A small helical target and an antibody: eighteen rounds at one interface

The target is a YdeI/OmpD-associated family protein from Bacteria, and the sequence shown may be only one domain of it. The binder is an antibody Fv, a heavy-chain variable domain (H:) paired with a light-chain variable domain (L:). Residues carrying those prefixes belong to the binder, and residues without a prefix belong to the target. Numbering runs sequentially along each chain.

Target sequence: MPGNVKAALAKRELMETFRARPDYQQNDYLKWIALAVGPAAKDKRLQQMLEELETGGLFKGEPWTPPTPVTRATSKP

Starting binder: VH: QVQLVESGGVVVQPGGSLRLSCAASGFTFRNYAMHWVRQAPGKGLEWVSLIRPGGGKAHYSDSVKGRFTISRDNSKNSLYLQMNSLRTEDTALYYCAKLLLQRFVKRADNAWGQGTLVTVSS VL: QSVLTQPPSASGTPGQRVTISCSGSSANIGSSGVNWYQHLPGTAPKLLIYSDDKRPSGVPDRFSGSKSGTSASLAISGLQSEDEADYYCAAIDTSRKVVFGGGTKLTVL

This is the structural model for those sequences.
């Protein structure tokens, strides 16, 4: 994780929220920020990630819902 | 069908306390920041508070900070507002809301309850 | 309290175009998406516009939004009698506080 991304997550107290996202989202966010061309575009994507972590419900602008936990494993007849 | 249903609004004396509840259904409640918004008689909408999806961080308007506490129970799909040191200017219809105020939203949805009336009066 | 400034009232006749302004600052409108809400008495507020200029499903295309710098605007074309309502802009500020405009009462004459 780049130092500026880590610092931004820590400053807004969003590190736990980031780590609670699925691994593919954590990796995709970091890749997506790194691939932006230039400091302004990188900052724009960083700010978008922080806002989505703050409010929930979004991943890179798209509505997102965590998978429903499996509750009917072998516990039923 | 997304639903938010507020309850707990009553008449209460100045200096009193009151707890509002909001029951959520039809969406993954734990995945969203949740808000309280109020409207005093003859006035506009005023944002009161928000709480993050995980419940670990909240933000308050200056008018209620230090007196009101927002909380949530994700296992019960419920949002709460504890109101202490109530004043007559806190008289309002209180809405529970899911708000998305993002710059970069490709699709947004919105949910508001119908509100619960709090009257602070002698 | 109202941080975003809206005109307290607006009016038009059926078929006309009406605009409602919302003025803020770099700390709110300038750094946030802007939502517009329609509020009819006795009902919950309804989202008309999100992210400055986008309409949710079911909102007619005669409602449009725009933003320039620290100001936002809602336009209603083809004005109809059912458009008579209160209209609010909303944004989130850099301190994570949501701010609403003071509201605009639209009268259809």
């Amino acid at each position: 994780m780049p130092g500026n991304v880590k610092a931004a997550l820590a400053k807004r107290e969003l590190m736990e929220t980031f780590r609670a996202r699925p691994d593919y989202q954590q990796n995709d966010y970091l890749k997506w920020i790194a691939l932006a061309v230039g400091p302004a575009a990188k900052d724009k994507r960083l700010q978008q990630m922080l806002e989505e972590l703050e409010t929930g419900g979004l991943f890179k602008g798209e509505p997102w819902t965590p998978p429903t936990p499996v509750t009917r494993a072998t516990s039923k007849p | 069908q997304v639903q938010l249903v507020e309850s707990g609004g009553v008449v209460v004396q100045p200096g009193g306390s009151l707890r509002l509840s909001c029951a959520a259904s039809g969406f993954t409640f734990r995945n969203y920041a949740m808000h309280w918004v109020r409207q005093a008689p003859g006035k506009g909408l005023e944002w009161v508070s928000l709480i993050r999806p995980g419940g670990g961080k909240a933000h308050y308007s200056d008018s209620v900070k230090g007196r009101f506490t927002i909380s949530r129970d994700n296992s019960k799909n419920s949002l709460y507002l504890q109101m202490n040191s109530l004043r007559t200017e806190d008289t309002a219809l209180y809405y529970c809301a899911k708000l998305l105020l993002q710059r970069f939203v490709k699709r947004a949805d919105n949910a508001w309850g119908q509100g619960t009336l709090v009257t602070v009066s002698s | 309290q109202s941080v975003l400034t809206q005109p307290p009232s607006a009016s038009g006749t059926p078929g006309q175009r009406v605009t409602i302004s919302c003025s803020g600052s770099s700390a709110n409108i300038g750094s946030s998406g802007v939502n517009w809400y329609q509020h009819l008495p006795g009902t919950a507020p309804k989202l008309l516009i999100y992210s400055d200029d986008k309409r949710p499903s079911g909102v007619p295309d005669r409602f449009s939004g725009s933003k320039s710098g620290t100001s936002a605007s809602l336009a209603i074309s083809g004005l109809q009698s059912e458009d008579e309502a209160d209209y609010y802009c909303a944004a989130i500020d850099t301190s994570r506080k949501v701010v609403f405009g003071g509201g605009t009462k639209l009268t259809v004459l």

All structures and outcomes here are computed, not measured, and real binding may differ.

In the starting model the heavy chain does most of the work. Its first loop, CDR-H1, lies along T55 to P66, where H:N31 and H:A33 form backbone-to-backbone hydrogen bonds with G57 and T55. In CDR-H2, H:R52 forms a salt bridge with E54 and hydrogen-bonds to the backbone of R12 and E13, while H:K57 pairs with E13. In CDR-H3, H:Q102 and H:R103 meet E51, H:F104 lies on K44 and Q48, and H:V105 touches L58. The light chain adds L:R96, which rests on R12 and E54. Each round tests its mutations on the running best, and they are carried forward only if the prediction improves.

In round 1, in terms of binding the target, H:A33P+H:R103K+L:R96S presumably makes the binder far inferior to the running best, which stays as it was. The starting residues contact T55, E51 and the R12/E54 pair respectively. The model finds no dependable placement for the variant, so its new contacts cannot be read. Proline has no backbone NH to donate and may disturb the pairing with T55, but the three changes cannot be separated.

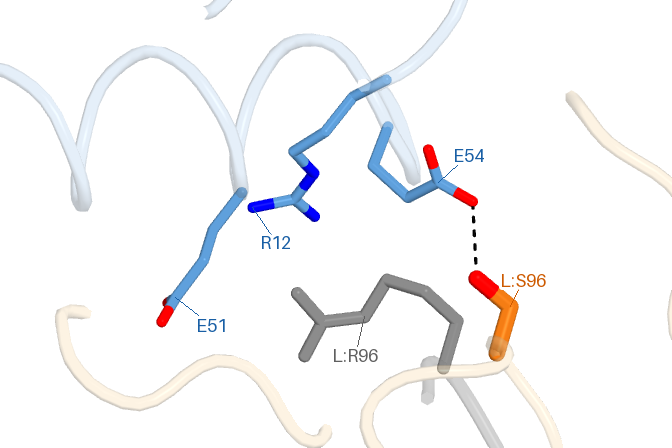
L:R96S near the target's R12, E51 and E54, with the old side chain in gray, the new one in orange and the target's residues in blue. Dashes in these pictures mark polar contacts in a single prediction; the description keeps to bonds found in a majority of the models.

In round 2, engineered into the running best, the H:T28R+H:N31L mutations are predicted to preserve binding to the target, and they are not kept. Both sit in CDR-H1. Arginine at 28 loses most of the threonine's contact with T65 and P66. Leucine at 31 keeps the backbone bond to G57 and the contact with W64 and P66, but its nonpolar side chain cannot replace asparagine's hydrogen bond to the backbone of W64. Contacts from H:Q102 and H:K106 also thin out, so the contact list does not explain the level result.

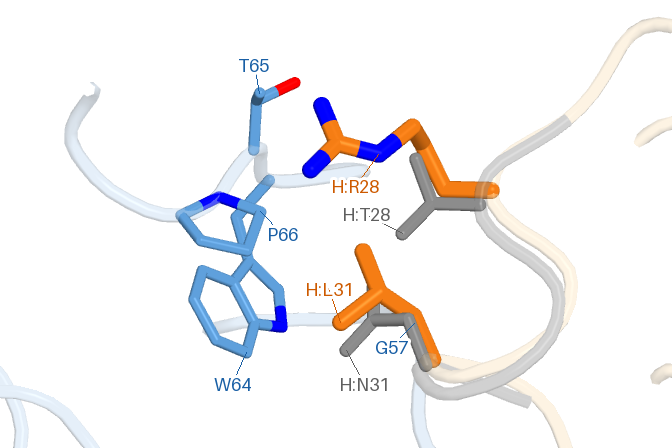
H:T28R and H:N31L beside the target's G57, W64, T65 and P66.

In round 3, H:R52G+H:P53D likely makes the binder, relative to the running best, a much looser binder, and the running best stands. H:R52 had joined E54 by charge and the backbone of R12 and E13 by hydrogen bonds; H:P53 had only grazed L53 to G56. No reliable pose emerges for the variant. Glycine has no side chain to make the arginine's contacts, and aspartate adds negative charge near E54. Either could contribute.

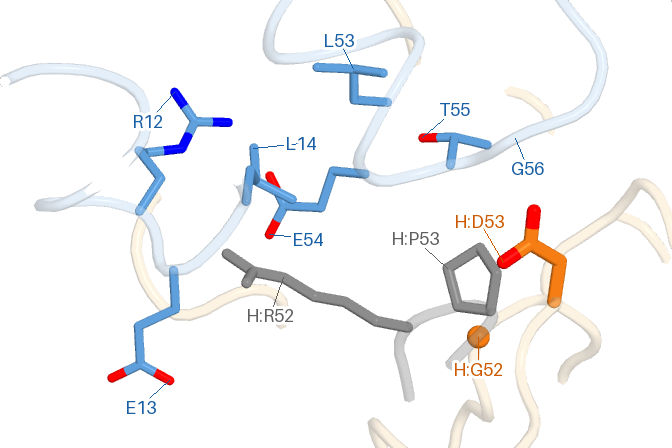
H:R52G and H:P53D near the target's R12, E13, L14, L53, E54, T55 and G56.

In round 4, the H:L50I+H:Q102K+H:F104K variant is predicted to engage the target far less strongly than the running best does, and it is dropped. H:L50 makes no steady contact with the target. H:Q102 had bonded to T55 and the backbone of E51, and H:F104 had covered K44 and Q48. The variant's pose is again unreliable. A lysine at 104 would put positive charge near K44, a plausible source of repulsion.

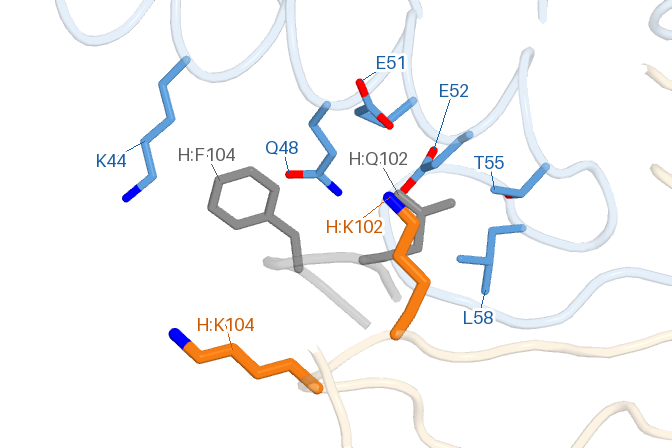
H:Q102K and H:F104K near the target's K44, Q48, E51, E52, T55 and L58.

In round 5, in terms of binding the target, H:F104Y+H:V105I+L:R96M presumably makes the binder on par with the running best, which is retained. Tyrosine still touches Q48 but no longer K44, isoleucine keeps the valine's contact with L58, and methionine keeps E54 but not R12. H:Q102 also loses its bond to the backbone of E51. The two heavy-chain changes are conservative, which may be why the site tolerates them.

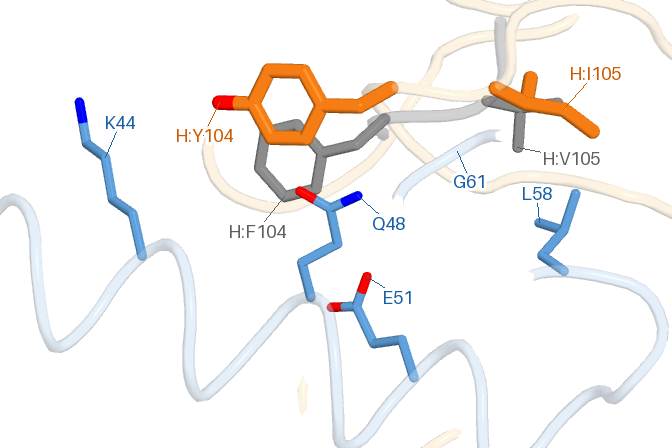
H:F104Y and H:V105I near the target's K44, Q48, E51, L58 and G61.

In round 6, engineered into the running best, the H:Q102T+H:K106P mutations are predicted to preserve binding to the target, and they are not carried forward. The shorter threonine touches E51 but gives up the glutamine's hydrogen bonds and its contact with T55 and L58. Proline still touches G61 but loses both the backbone bond there and the salt bridge with E62. H:F104 gains contact with E51, which may offset part of the loss.

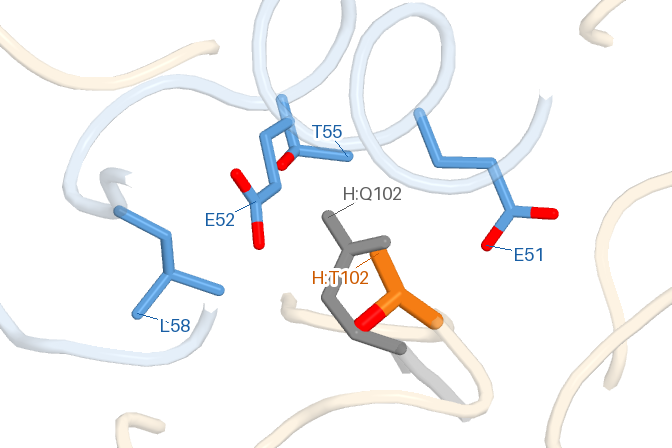
H:Q102T near the target's E51, E52, T55 and L58.

In round 7, H:F104L+L:R96S likely makes the binder, relative to the running best, a looser binder, so the running best is unchanged. Leucine touches Q48 but not K44. Serine at L:96 trades the arginine's broader contact for a hydrogen bond to E54, and H:Q102 loses its bond to the backbone of E51. Losing the aromatic ring at 104 may matter, though the light-chain change could share the blame.

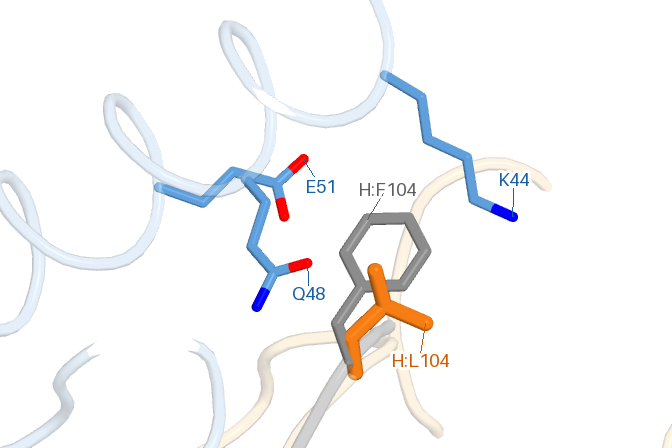
H:F104L near the target's K44, Q48 and E51.

In round 8, the H:A33I+H:F104Y variant is predicted to engage the target more strongly than the running best does, and both mutations are carried forward. Isoleucine keeps the backbone bond and contact with T55. Tyrosine holds K44 and Q48 and adds Q47. The gain comes despite lost contacts elsewhere, including the salt bridge between H:R103 and E51. Isoleucine's larger nonpolar surface may help, but the pair was tested together.

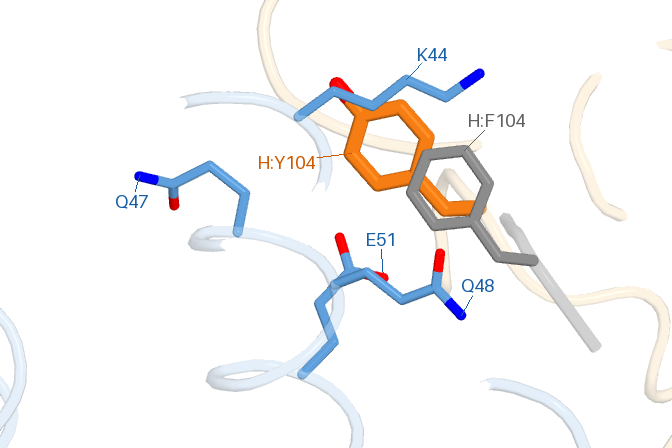
H:F104Y near the target's K44, Q47, Q48 and E51.

In round 9, in terms of binding the target, H:N31S+H:Q102T+H:V105I presumably makes the binder superior to the running best, and all three are carried forward. In the running best, H:N31 had shifted to T65; serine instead forms a backbone bond with G57 and touches P66. Threonine at 102 contacts E51 and T55, while isoleucine at 105 keeps L58 but not Q48 or E52. The salt bridge between H:R103 and E51 returns. Serine's small size may suit this stretch, though no single change can be credited.

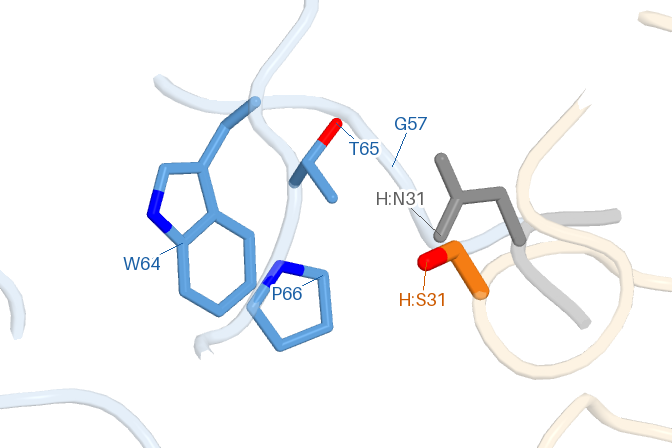
H:N31S near the target's G57, W64, T65 and P66.

In round 10, engineered into the running best, the H:R52K+H:G55S mutations are predicted to loosen binding to the target greatly, and they are dropped. Lysine keeps the salt bridge with E54 and a hydrogen bond to the backbone of R12, but loses the bond to E13's backbone and the contact with L14. Serine at 55 barely reaches E16. Lysine has fewer hydrogen-bonding groups than arginine, which may make it a poor substitute here.

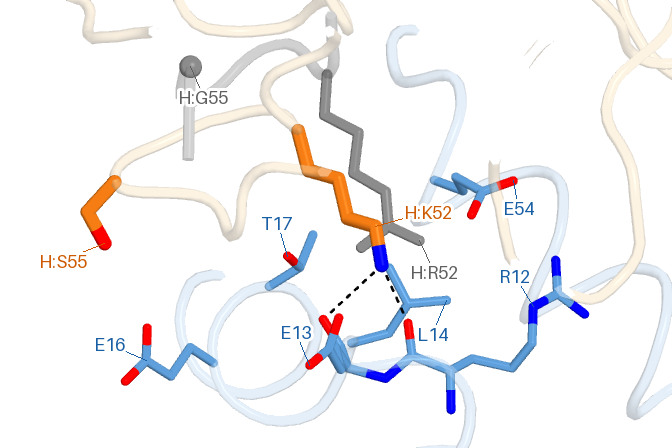
H:R52K and H:G55S near the target's R12, E13, L14, E16, T17 and E54.

In round 11, H:T28S+H:R30V+H:R52V likely makes the binder, relative to the running best, a much looser binder, and the running best stands. Serine at 28 still touches T65. Valine at 30 loses the arginine's hydrogen bonds to the backbone of P66 and P67, and valine at 52 is left with only a faint touch on E54. Neither valine side chain can form the hydrogen bonds or salt bridge of the arginine it replaces, a likely cause of the loss.

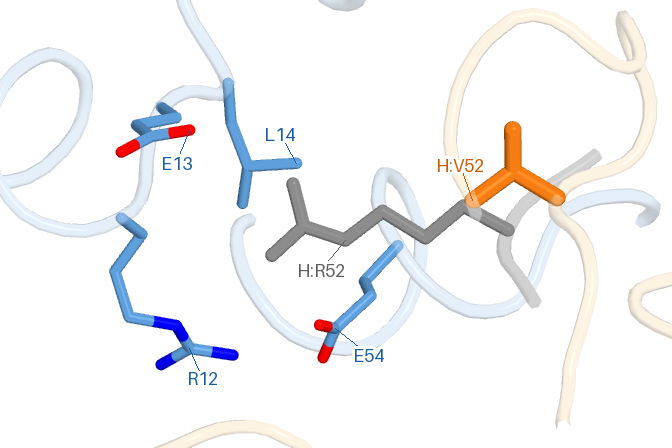
H:R52V near the target's R12, E13, L14 and E54.

In round 12, the H:S31Q+H:I33L variant is predicted to engage the target less strongly than the running best does, and it is set aside. Glutamine keeps the backbone bond to G57 and the contact with P66. Leucine keeps T55 and adds E54. Nearby, H:T28 loses T65 and H:R30 loses its bond to the backbone of P66. Leucine and isoleucine are equal in size, so side-chain shape may matter at 33, but glutamine may also contribute.

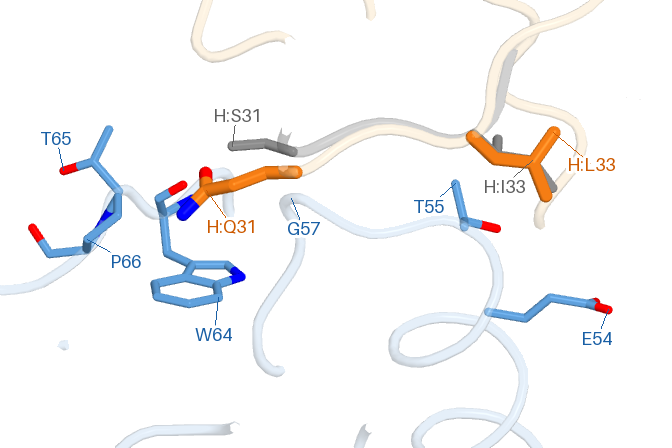
H:S31Q and H:I33L near the target's E54, T55, G57, W64, T65 and P66.

In round 13, in terms of binding the target, H:R52E+H:Y104W+L:R96K presumably makes the binder far inferior to the running best, which is retained. Both arginines had formed salt bridges with E54, and H:Y104 had covered K44 and Q48. The variant has no trustworthy pose. Glutamate at 52 would set negative charge against E54, a likely problem, but the tryptophan and lysine cannot be cleared.

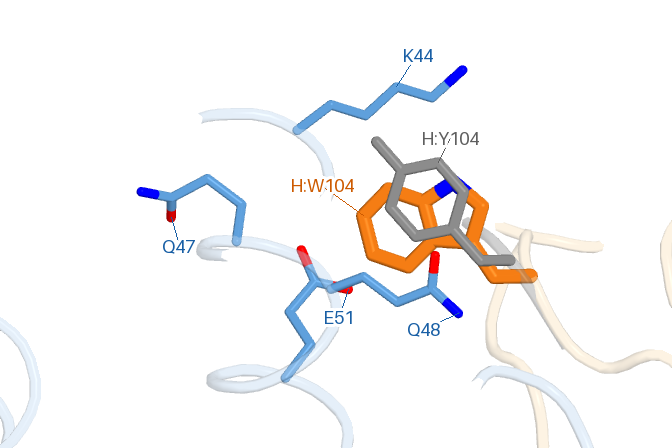
H:Y104W near the target's K44, Q47, Q48 and E51.

In round 14, engineered into the running best, the H:R30V+H:Y104F+H:K106Y mutations are predicted to loosen binding to the target, and they are not kept. Phenylalanine still covers K44 and Q48 and reaches E51. Tyrosine at 106 touches G61 but loses the backbone bond there and the lysine's salt bridge with E62. Valine at 30 again cannot supply the arginine's hydrogen bonds to P66 and P67, which may contribute.

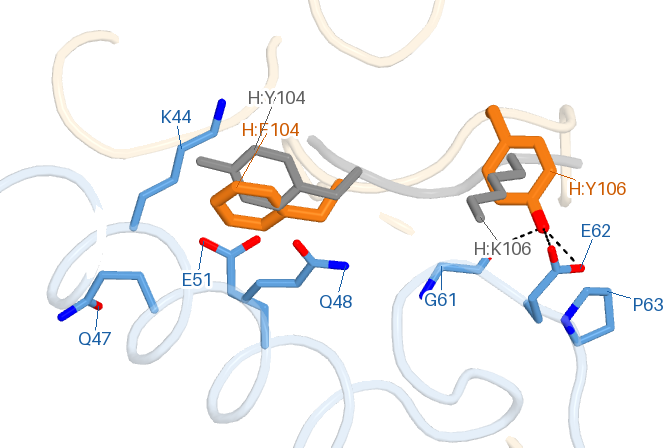
H:Y104F and H:K106Y near the target's K44, Q47, Q48, E51, G61, E62 and P63.

In round 15, H:G54V+H:G55S+H:L100A likely makes the binder, relative to the running best, a tighter binder, and all three are carried forward. Valine at 54 gains contact with T17, where glycine had none. Serine at 55 only brushes E16 and T17. Alanine at 100 settles against T55, which leucine had barely met. H:Y104 also gains Q47 and E51, while H:R103 loses its salt bridge with E51. The added nonpolar surface at 54 may help, but the three changes are not separated.

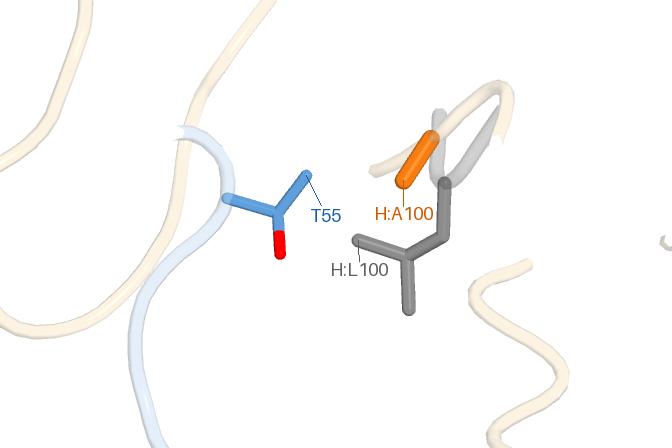
H:L100A near the target's T55, with the old binder laid onto the new pose.

In round 16, the H:I33V+H:V54L+H:I105F variant is predicted to engage the target far less strongly than the running best does, and it is dropped. The original side chains lie on T55, on T17, and on E51, E52 and L58. No dependable pose is found for the replacements. Phenylalanine is bulkier than isoleucine and may not fit at 105, but the other two changes remain possible causes.

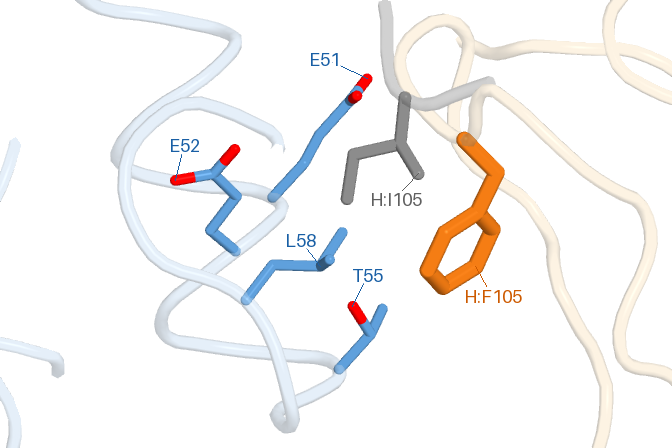
H:I105F near the target's E51, E52, T55 and L58, with the variant laid onto the pose of the design it was made from.

In round 17, in terms of binding the target, H:I33Q+H:K57Y+H:T102V presumably makes the binder inferior to the running best, which stands. Glutamine keeps T55 and adds E54. Tyrosine at 57 replaces the salt bridge with E13 by a hydrogen bond, and valine at 102 touches both E51 and T55. H:Y104 loses Q47 and its backbone bond to E51. Losing the lysine's positive charge beside E13 may weaken the fit, though the set does not isolate it.

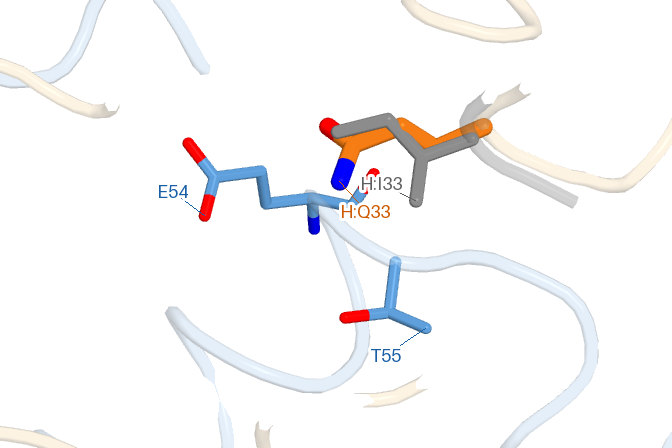
H:I33Q near the target's E54 and T55.

In round 18, engineered into the running best, the H:S31N+L:G33N mutations are predicted to loosen binding to the target greatly, and the running best is unchanged. Asparagine at 31 keeps the bond to G57 and gains a hydrogen bond to the backbone of W64 and contact with P66. L:33 touches nothing steadily before or after. Yet H:Y104 loses K44 and Q48, and H:A100 loses T55. The larger asparagine may shift the loop, but the contacts do not settle why the loss is so large.

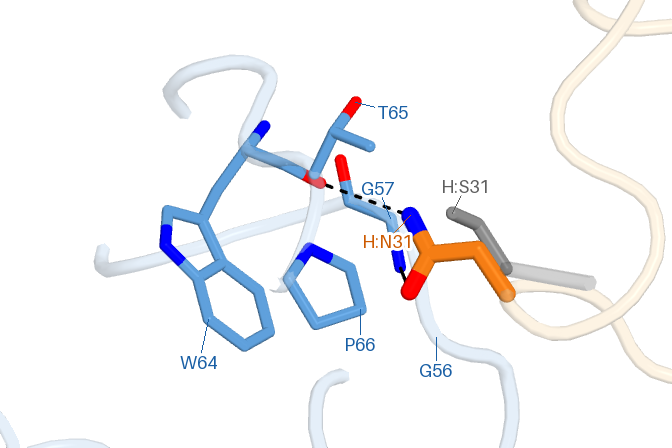
H:S31N near the target's G56, G57, W64, T65 and P66.

The overall best is therefore the design from round 15, predicted to bind far better than the start. It carries H:N31S, H:A33I, H:G54V, H:G55S, H:L100A, H:Q102T, H:F104Y and H:V105I.

Final binder: VH: QVQLVESGGVVVQPGGSLRLSCAASGFTFRSYIMHWVRQAPGKGLEWVSLIRPVSGKAHYSDSVKGRFTISRDNSKNSLYLQMNSLRTEDTALYYCAKLALTRYIKRADNAWGQGTLVTVSS VL: QSVLTQPPSASGTPGQRVTISCSGSSANIGSSGVNWYQHLPGTAPKLLIYSDDKRPSGVPDRFSGSKSGTSASLAISGLQSEDEADYYCAAIDTSRKVVFGGGTKLTVL

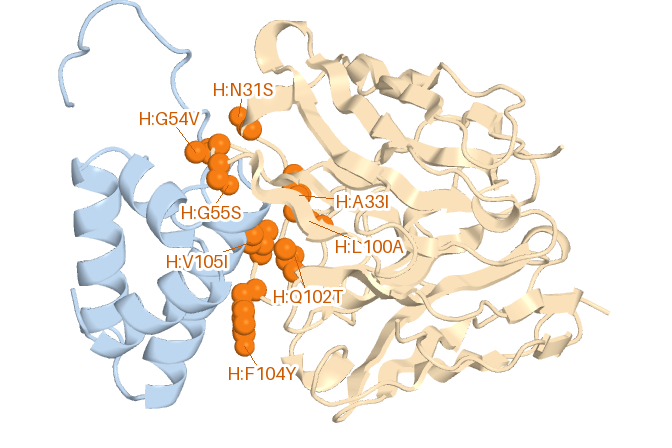
The whole final complex, with the target in pale blue, the binder in pale orange and the side chains that differ from the start as orange spheres.

What the predictions favor is an arginine at H:52, reaching E54 and the backbone of R12 and E13. Glycine, lysine, valine and glutamate there all came with large predicted losses, though always alongside other changes. They also favor keeping arginine at H:30 for the P66 and P67 backbone, and a positive charge at H:57 facing E13, on thinner evidence. At H:104, tyrosine looks best over K44, Q47 and Q48; lysine, leucine and tryptophan all appeared in losing sets. Isoleucine is favored at H:33 against T55 and at H:105 against L58, with proline at 33 and phenylalanine at 105 best avoided. Small residues suit H:31, H:100 and H:102, although leucine at 31 was tolerated once. Valine at H:54 adds a useful touch on T17. At L:96, arginine is the safe choice near E54, since serine and lysine came with losses and methionine only held level. Because nearly every lesson comes from combined mutations, each is a lead to test singly.